The binder covered a surface of a peptidoglycan binding-like domain-containing protein from Micromonospora, formed by several helices, neighboring loops and both ends of the chain. All structures and binding effects described here were computed, and none was measured.

Target sequence: MRFGIALALSASMLFAGTPAVASPISVNALSTCNNWRSYNGADVPSYGTNVSCVLRRGNTGKGVFQLQVTMNVCYDYVLAIQGVYPLTADSQFGPSTEKAFRAVQRAVGVTDDGVYGPTTREAMLHQGSNGTGCKWV

Starting binder, an 83-residue minibinder: KSTDVKAVLLQTSEKVPVRLKMDKKGNIEVTFLDEDGNPLEEFKATPLRVSPPQRGRVQILFELEYEGETLFFLAKAKAKDLQ

Predicted structure:
Amino acid sequence: MRFGIALALSASMLFAGTPAVASPISVNALSTCNNWRSYNGADVPSYGTNVSCVLRRGNTGKGVFQLQVTMNVCYDYVLAIQGVYPLTADSQFGPSTEKAFRAVQRAVGVTDDGVYGPTTREAMLHQGSNGTGCKWV
Amino acid sequence: KSTDVKAVLLQTSEKVPVRLKMDKKGNIEVTFLDEDGNPLEEFKATPLRVSPPQRGRVQILFELEYEGETLFFLAKAKAKDLQ
Repeated sequence: MRFGIALALSASMLFAGTPAVASPISVNALSTCNNWRSYNGADVPSYGTNVSCVLRRGNTGKGVFQLQVTMNVCYDYVLAIQGVYPLTADSQFGPSTEKAFRAVQRAVGVTDDGVYGPTTREAMLHQGSNGTGCKWV
Repeated sequence: KSTDVKAVLLQTSEKVPVRLKMDKKGNIEVTFLDEDGNPLEEFKATPLRVSPPQRGRVQILFELEYEGETLFFLAKAKAKDLQ
């Protein structure tokens, strides 16, 4: 039984194709998220009003804070499996935040490049505004 | 009503084929599939969490007890494929 499931897992790699490889917009051209806002009913990292922004290791501020909160609220089980729950929501994208975020990326089926951007934003749940659960954006 | 998707085994990040089936009461049952897509009837799970079907999508957390260990899986599906 153990190896039967492992064999099924091996075959599943053929279905891991993601549309993200065809993106025409480089995440390196986007601003760093310096804030958060309500967007489609969830609290989402933003640059001003624009939710098309990025966060990565070394960034700080309100955007990082909101990403840390969202991961604790909506992906607590992912973080626990990785030994980083609860993540300290300290507004600093440090080693623990990177480990947590890469694990969330893997769990939601996107490349775990450690960069929060539009592709990962669309693939993951975010904390609902006013404590209203977890929502797609 | 059923749909076949890839679930992510959270411990390893490997993708595993599963069948999601919704009954008349709206409950979701998960059945694991072999490499040929056949159901492994002895390997079923009930979701631990199901996201609201907002924006036509659902995210489903479920577990499997396997050889003394608890394995955790995350799957996504279109809500219309389960209705």

On the target, this surface included a helical patch of Y75, D76, Y77, V78 and I81, a second helical stretch from R106 to V108, and the C-terminal K135, W136 and V137. Each design was made from, and compared with, the parent sequence, meaning the best binder up to that point. All mutations were in the binder.

## Design 1: S13G, R49K and Q54E

In the starting binder, S13 hydrogen-bonded to target R106, and R49 formed a salt bridge with target D76 while lying against Y77. Binder Q54 touched target K135 and W136 and hydrogen-bonded to the W136 backbone. With all three mutated, predicted binding was much weaker. No reliable bound arrangement emerged, and the loss could not be assigned to one mutation.

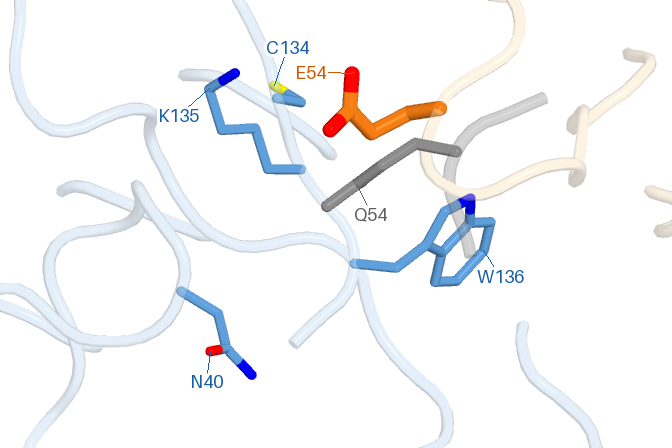
Binder Q54E near target K135 and W136, with the old side chain gray, the new one orange and target residues blue. In every panel, a dashed line is a polar contact in that particular model; the description keeps to bonds found in a majority of the models.

## Design 2: Q59S

Q59, on the binder's fifth strand, hydrogen-bonded to target Y75 and Y77 and rested against Y75, L125 and W136. Its replacement by serine was strongly disfavored by the calculation, which found no dependable pose. Serine is polar too, but was probably too short to reach both tyrosines or fill the space between these residues.

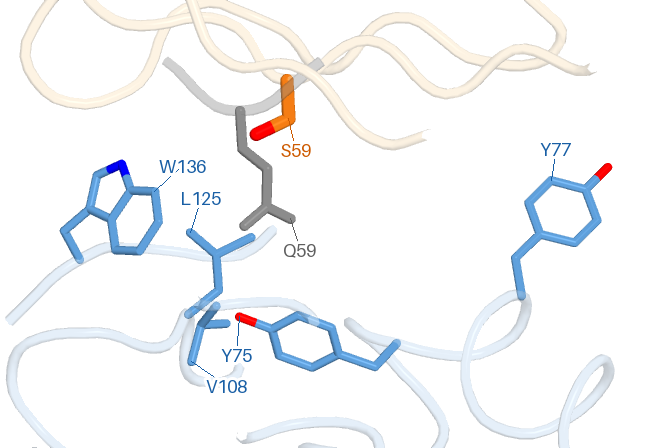
Q59S with target Y75, Y77, L125 and W136.

## Design 3: F72W

F72, on the binder's sixth strand, lay against target I81. Tryptophan in its place scored far below the parent sequence. The larger ring touched target Y77 as well as I81, and binder S51 met target L125, but binder V16 and Q54 lost their packing against target L9 and W136, respectively. The extra bulk may have disturbed the fit elsewhere.

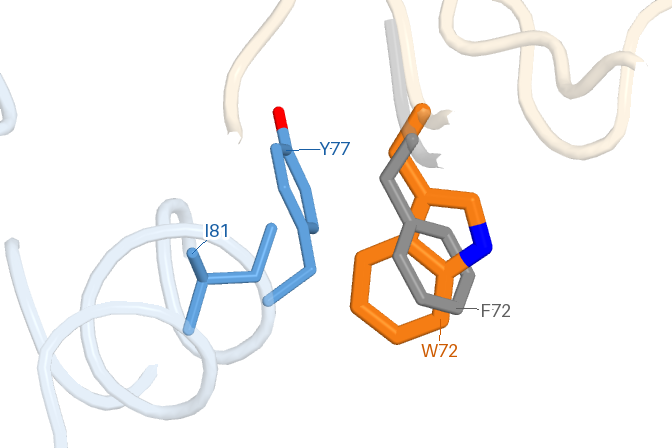
F72W beside target Y77 and I81.

## Design 4: S51T

The binder loop residue S51 only grazed target L125 and W136. Mutation to threonine was computed to be favorable, and this design became the parent sequence. T51 made just a glancing contact with target L125, so the contacts did not explain the gain. The branched side chain may have steadied the loop.

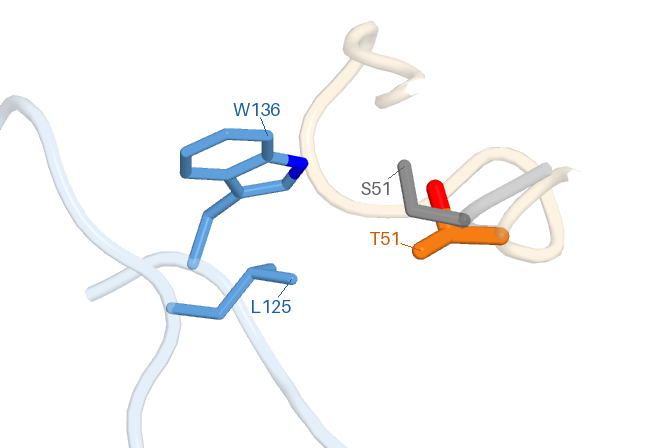
S51T near target L125 and W136.

## Design 5: L10V

From a binder loop, L10 nestled among target Y77, V78, I81 and A107. With valine there, predicted binding was weaker. V10 kept only V78 and I81, the pose shifted, and binder Q11 came against target I81. Being one carbon shorter, valine apparently could not span this hydrophobic patch.

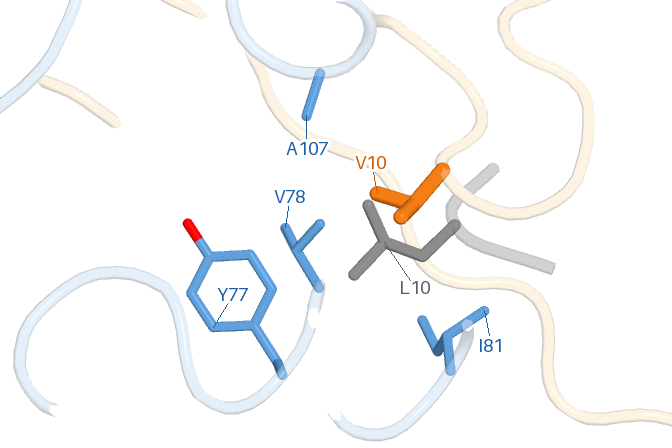
L10V among target Y77, V78, I81 and A107.

## Design 6: F72H

Histidine replaced binder F72, whose ring rested on target I81. The design scored above the parent sequence and took its place. H72 preserved the contact, and binder Q11 now also touched target I81. Taken with the tryptophan result, this suggested that a compact ring suited the position, perhaps by leaving room for nearby side chains.

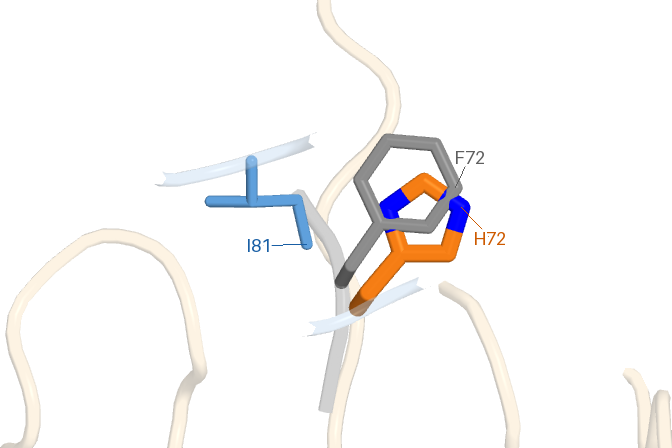
F72H next to target I81.

## Design 7: E14D, F43Y and R55E

In the parent sequence, E14 brushed target A8 and L9, F43 had no persistent target contact, and R55 lay against target W136 and V137. The three mutations together were computed to be highly unfavorable, and the complex could not be modelled with confidence. Reversing the charge at binder position 55, beside the target's C-terminal carboxylate, was a plausible cause, although it was not tested alone.

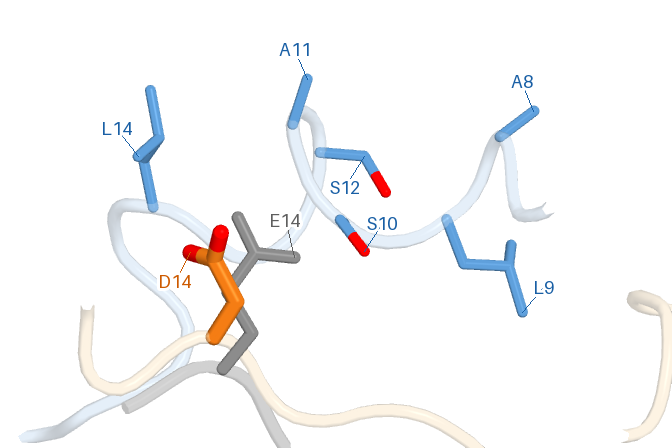
E14D with target residues including A8, L9 and S10.

## Design 8: L61Y

L61, on the binder's fifth strand, leaned on target Y77. Tyrosine left predicted binding essentially unchanged, and the parent sequence was kept. Y61 also met target Y77, while binder Q11 lost touch with target I81. The position seemed to accept either an aliphatic or an aromatic side chain.

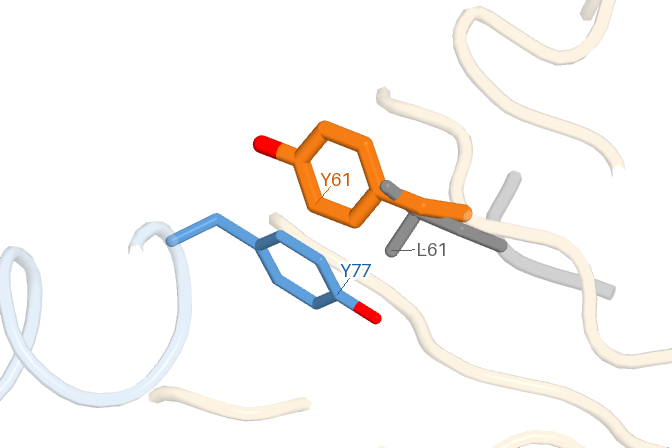
L61Y alongside target Y77.

## Design 9: L10N, E14Q and L71D

Of these binder residues, L10 contacted target Y77, V78, I81 and A107, E14 skimmed target A8 and L9, and L71 made no lasting contact. The triple mutant scored far below the parent sequence.

N10 retained only target I81, Q14 had no stable partner, and D71 lightly touched target M1, R2 and I5. Binder E69 gained a salt bridge with target R2 and binder L74 reached target Y75, but binder S13 lost target R106 and binder K76 no longer packed against target V108. A polar amide in the hydrophobic patch probably contributed, though the mutations were not separated.

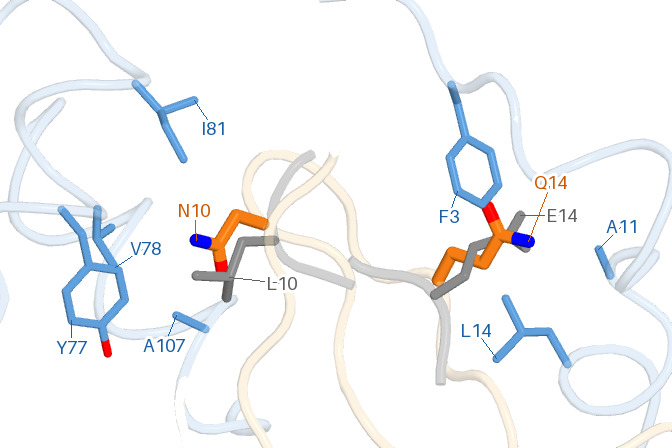
L10N and E14Q with target residues including F3, Y77, V78, I81 and A107.

## Design 10: Q59H

Histidine was substituted for binder Q59, which linked target Y75 and Y77 through hydrogen bonds and touched L125 and W136. Predicted binding was much weaker, with no trustworthy pose. Histidine can form hydrogen bonds, but its rigid ring presumably could not place them as glutamine did. As with serine, polarity alone appeared insufficient.

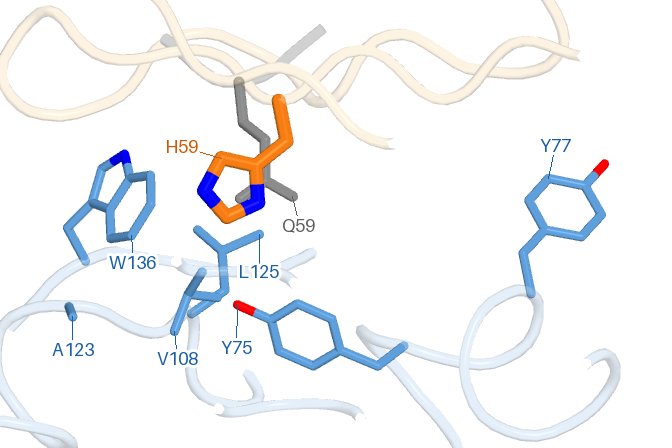
Q59H with target Y75, Y77, L125 and W136.

## Design 11: E63V, L64E and K76L

E63 and L64, on the binder's fifth strand, had no consistent target contacts. K76, on the sixth, hydrogen-bonded to the backbones of target V108 and A123 and lay against V108 and W136. The combination was favored by the calculation and became the parent sequence.

V63 remained clear of the target, E64 formed a salt bridge with target R2, and L76 kept the W136 contact. Binder F43 also met target R2. Binder L10 lost target V78, and two more hydrogen bonds disappeared, from the binder R57 backbone to target W136 and from binder Q59 to target Y75. The new charge pair or the removal of a lysine from hydrophobic surroundings may have outweighed these losses, but neither was isolated.

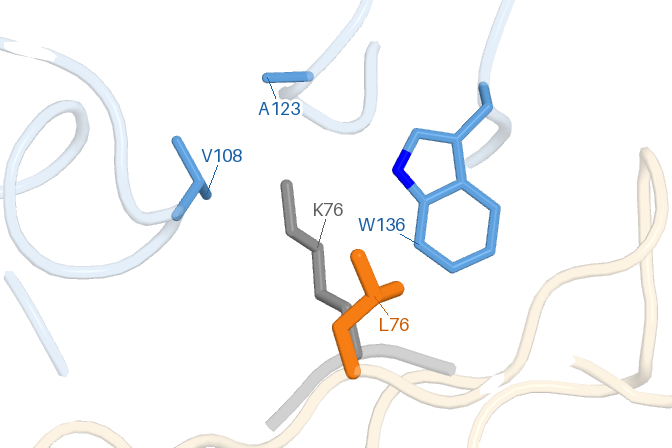
K76L with target V108, A123 and W136.

## Design 12: Q54L

The binder loop residue Q54 rested on target K135 and W136 and hydrogen-bonded to the W136 backbone. Leucine here was strongly disfavored by the calculation. L54 touched only target K135, and binder S13 no longer packed against target R106. Binder R57 and Q59 regained their lost hydrogen bonds and binder T51 settled against target L125, evidently without compensating. Leucine's inability to hydrogen-bond through its side chain was the likely cost.

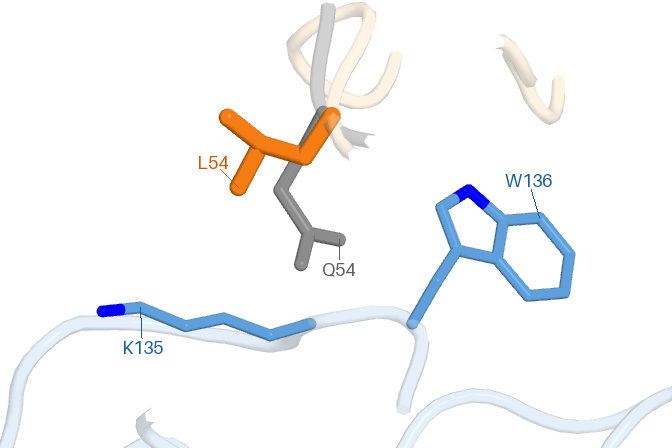
Q54L beside target K135 and W136.

## Design 13: R49I

R49, on the binder's fourth strand, formed a salt bridge with target D76. Mutation to isoleucine was computed to be unfavorable. I49 had no regular contact with the target. Binder L9 and L71 now touched target F3, and binder L76 touched target V108, but these additions apparently did not make up for the charge pair.

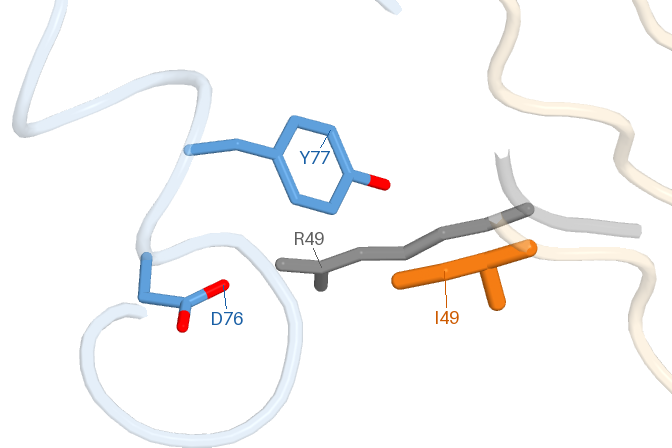
R49I near target D76 and Y77.

## Design 14: L9V, L10F and R55H

Binder L9 had no sustained target contact, whereas L10 sat against target Y77, I81 and A107. Binder R55 lay along target W136 and V137 and hydrogen-bonded to the V137 backbone. Mutating all three gave much weaker predicted binding and no credible docked structure. Phenylalanine may have crowded the hydrophobic patch, or histidine may have lacked arginine's reach; the design could not distinguish these possibilities.

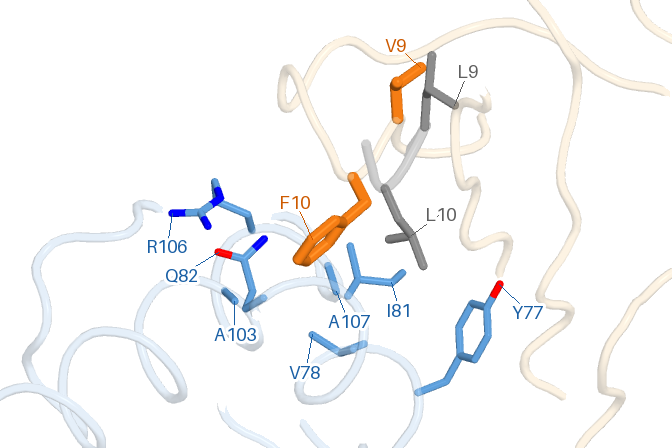
L10F and L9V with target residues including Y77, V78, I81 and A107.

## Design 15: F43Y, E64L and L71M

Binder F43 touched target R2, E64 formed a salt bridge with the same arginine, and L71 had no fixed partner. The design scored about level with the parent sequence, which was retained. Neither Y43 nor L64 held a target contact, while M71 met target M1. The salt bridge to R2 therefore seemed dispensable, unless another of the mutations offset its loss.

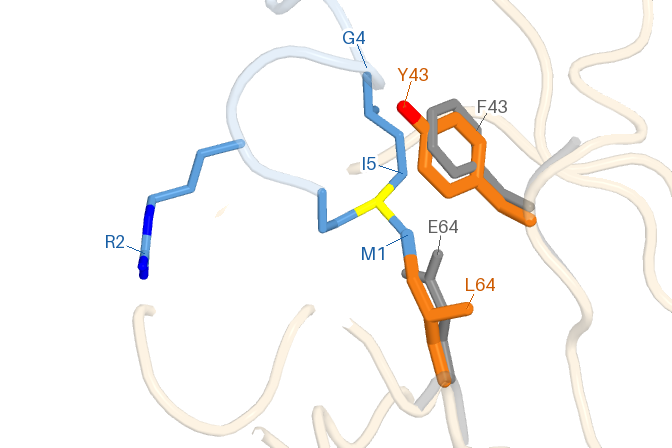
F43Y and E64L near target M1, R2, G4 and I5.

## Design 16: E14N, R57V and H72M

Binder E14 made marginal contact with target A8, and H72 rested on target I81. Binder R57 hydrogen-bonded to the backbone of target E122 and lay against W136. The three mutations were together computed to be highly unfavorable, leaving the binding mode uncertain. Valine could supply neither the length nor the side-chain hydrogen bond of arginine, which may have mattered, but its effect was not separated from the others.

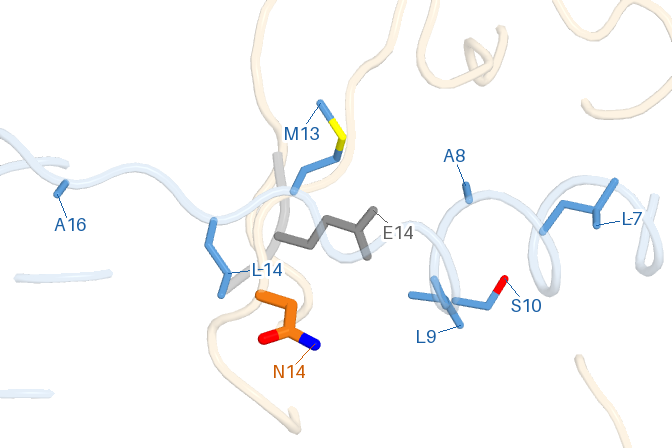
E14N with target residues including L7, A8, L9 and S10.

## Design 17: Q11F

The binder loop residue Q11 touched target I81. With phenylalanine there, the design scored below the parent sequence. F11 still met target I81, but binder Q54 and L76 both stopped packing against target W136. The bulky ring may have tilted the binder away from that tryptophan.

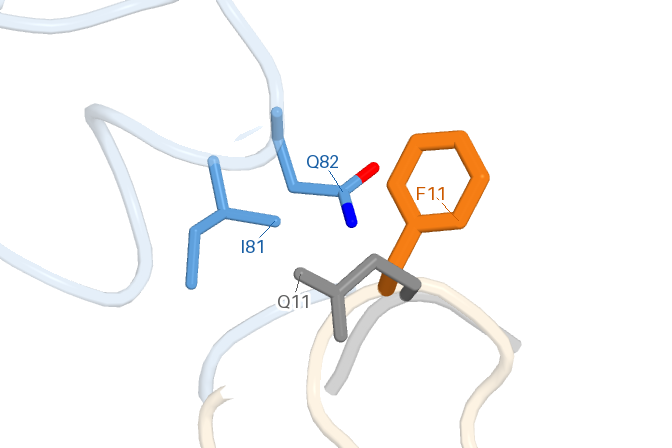
Q11F beside target I81 and Q82.

## Final sequence and preferences of the target

Design 11 was the best overall, carrying S51T, F72H, E63V, L64E and K76L. Its interface was modelled with confidence, and its predicted binding was much stronger than that of the starting binder.

Final binder: KSTDVKAVLLQTSEKVPVRLKMDKKGNIEVTFLDEDGNPLEEFKATPLRVTPPQRGRVQILFVEEYEGETLHFLALAKAKDLQ

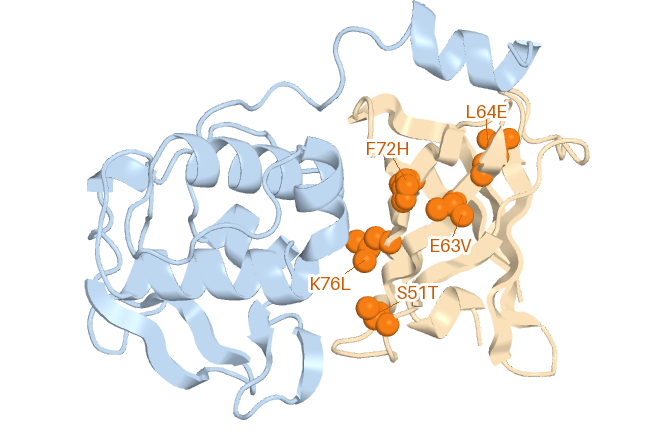
The final complex, with the target pale blue, the binder pale orange and side chains that differ from the start as orange spheres.

The predictions favored closely fitted side chains on the hydrophobic patch around target Y77, I81 and A107. Binder position 10 did best with leucine, and position 72 with a compact histidine, while position 61 accepted leucine or tyrosine.

Polar contacts carried much of the remaining interface. The calculations favored glutamine at binder position 59 for target Y77, glutamine at 54 for the target W136 backbone, and arginine at 49 for target D76. Binder S13, R55 and R57 also kept hydrogen bonds to the target in the final model, but were mutated only in disfavored combinations, so their individual importance remained uncertain. Threonine was favored at binder position 51, whereas V63, E64 and L76 were supported only as a group.

The predictions argued against shortening binder L10, placing bulkier rings at positions 11 or 72, exchanging Q59 for serine or histidine, and replacing Q54 or R49 with hydrophobic residues.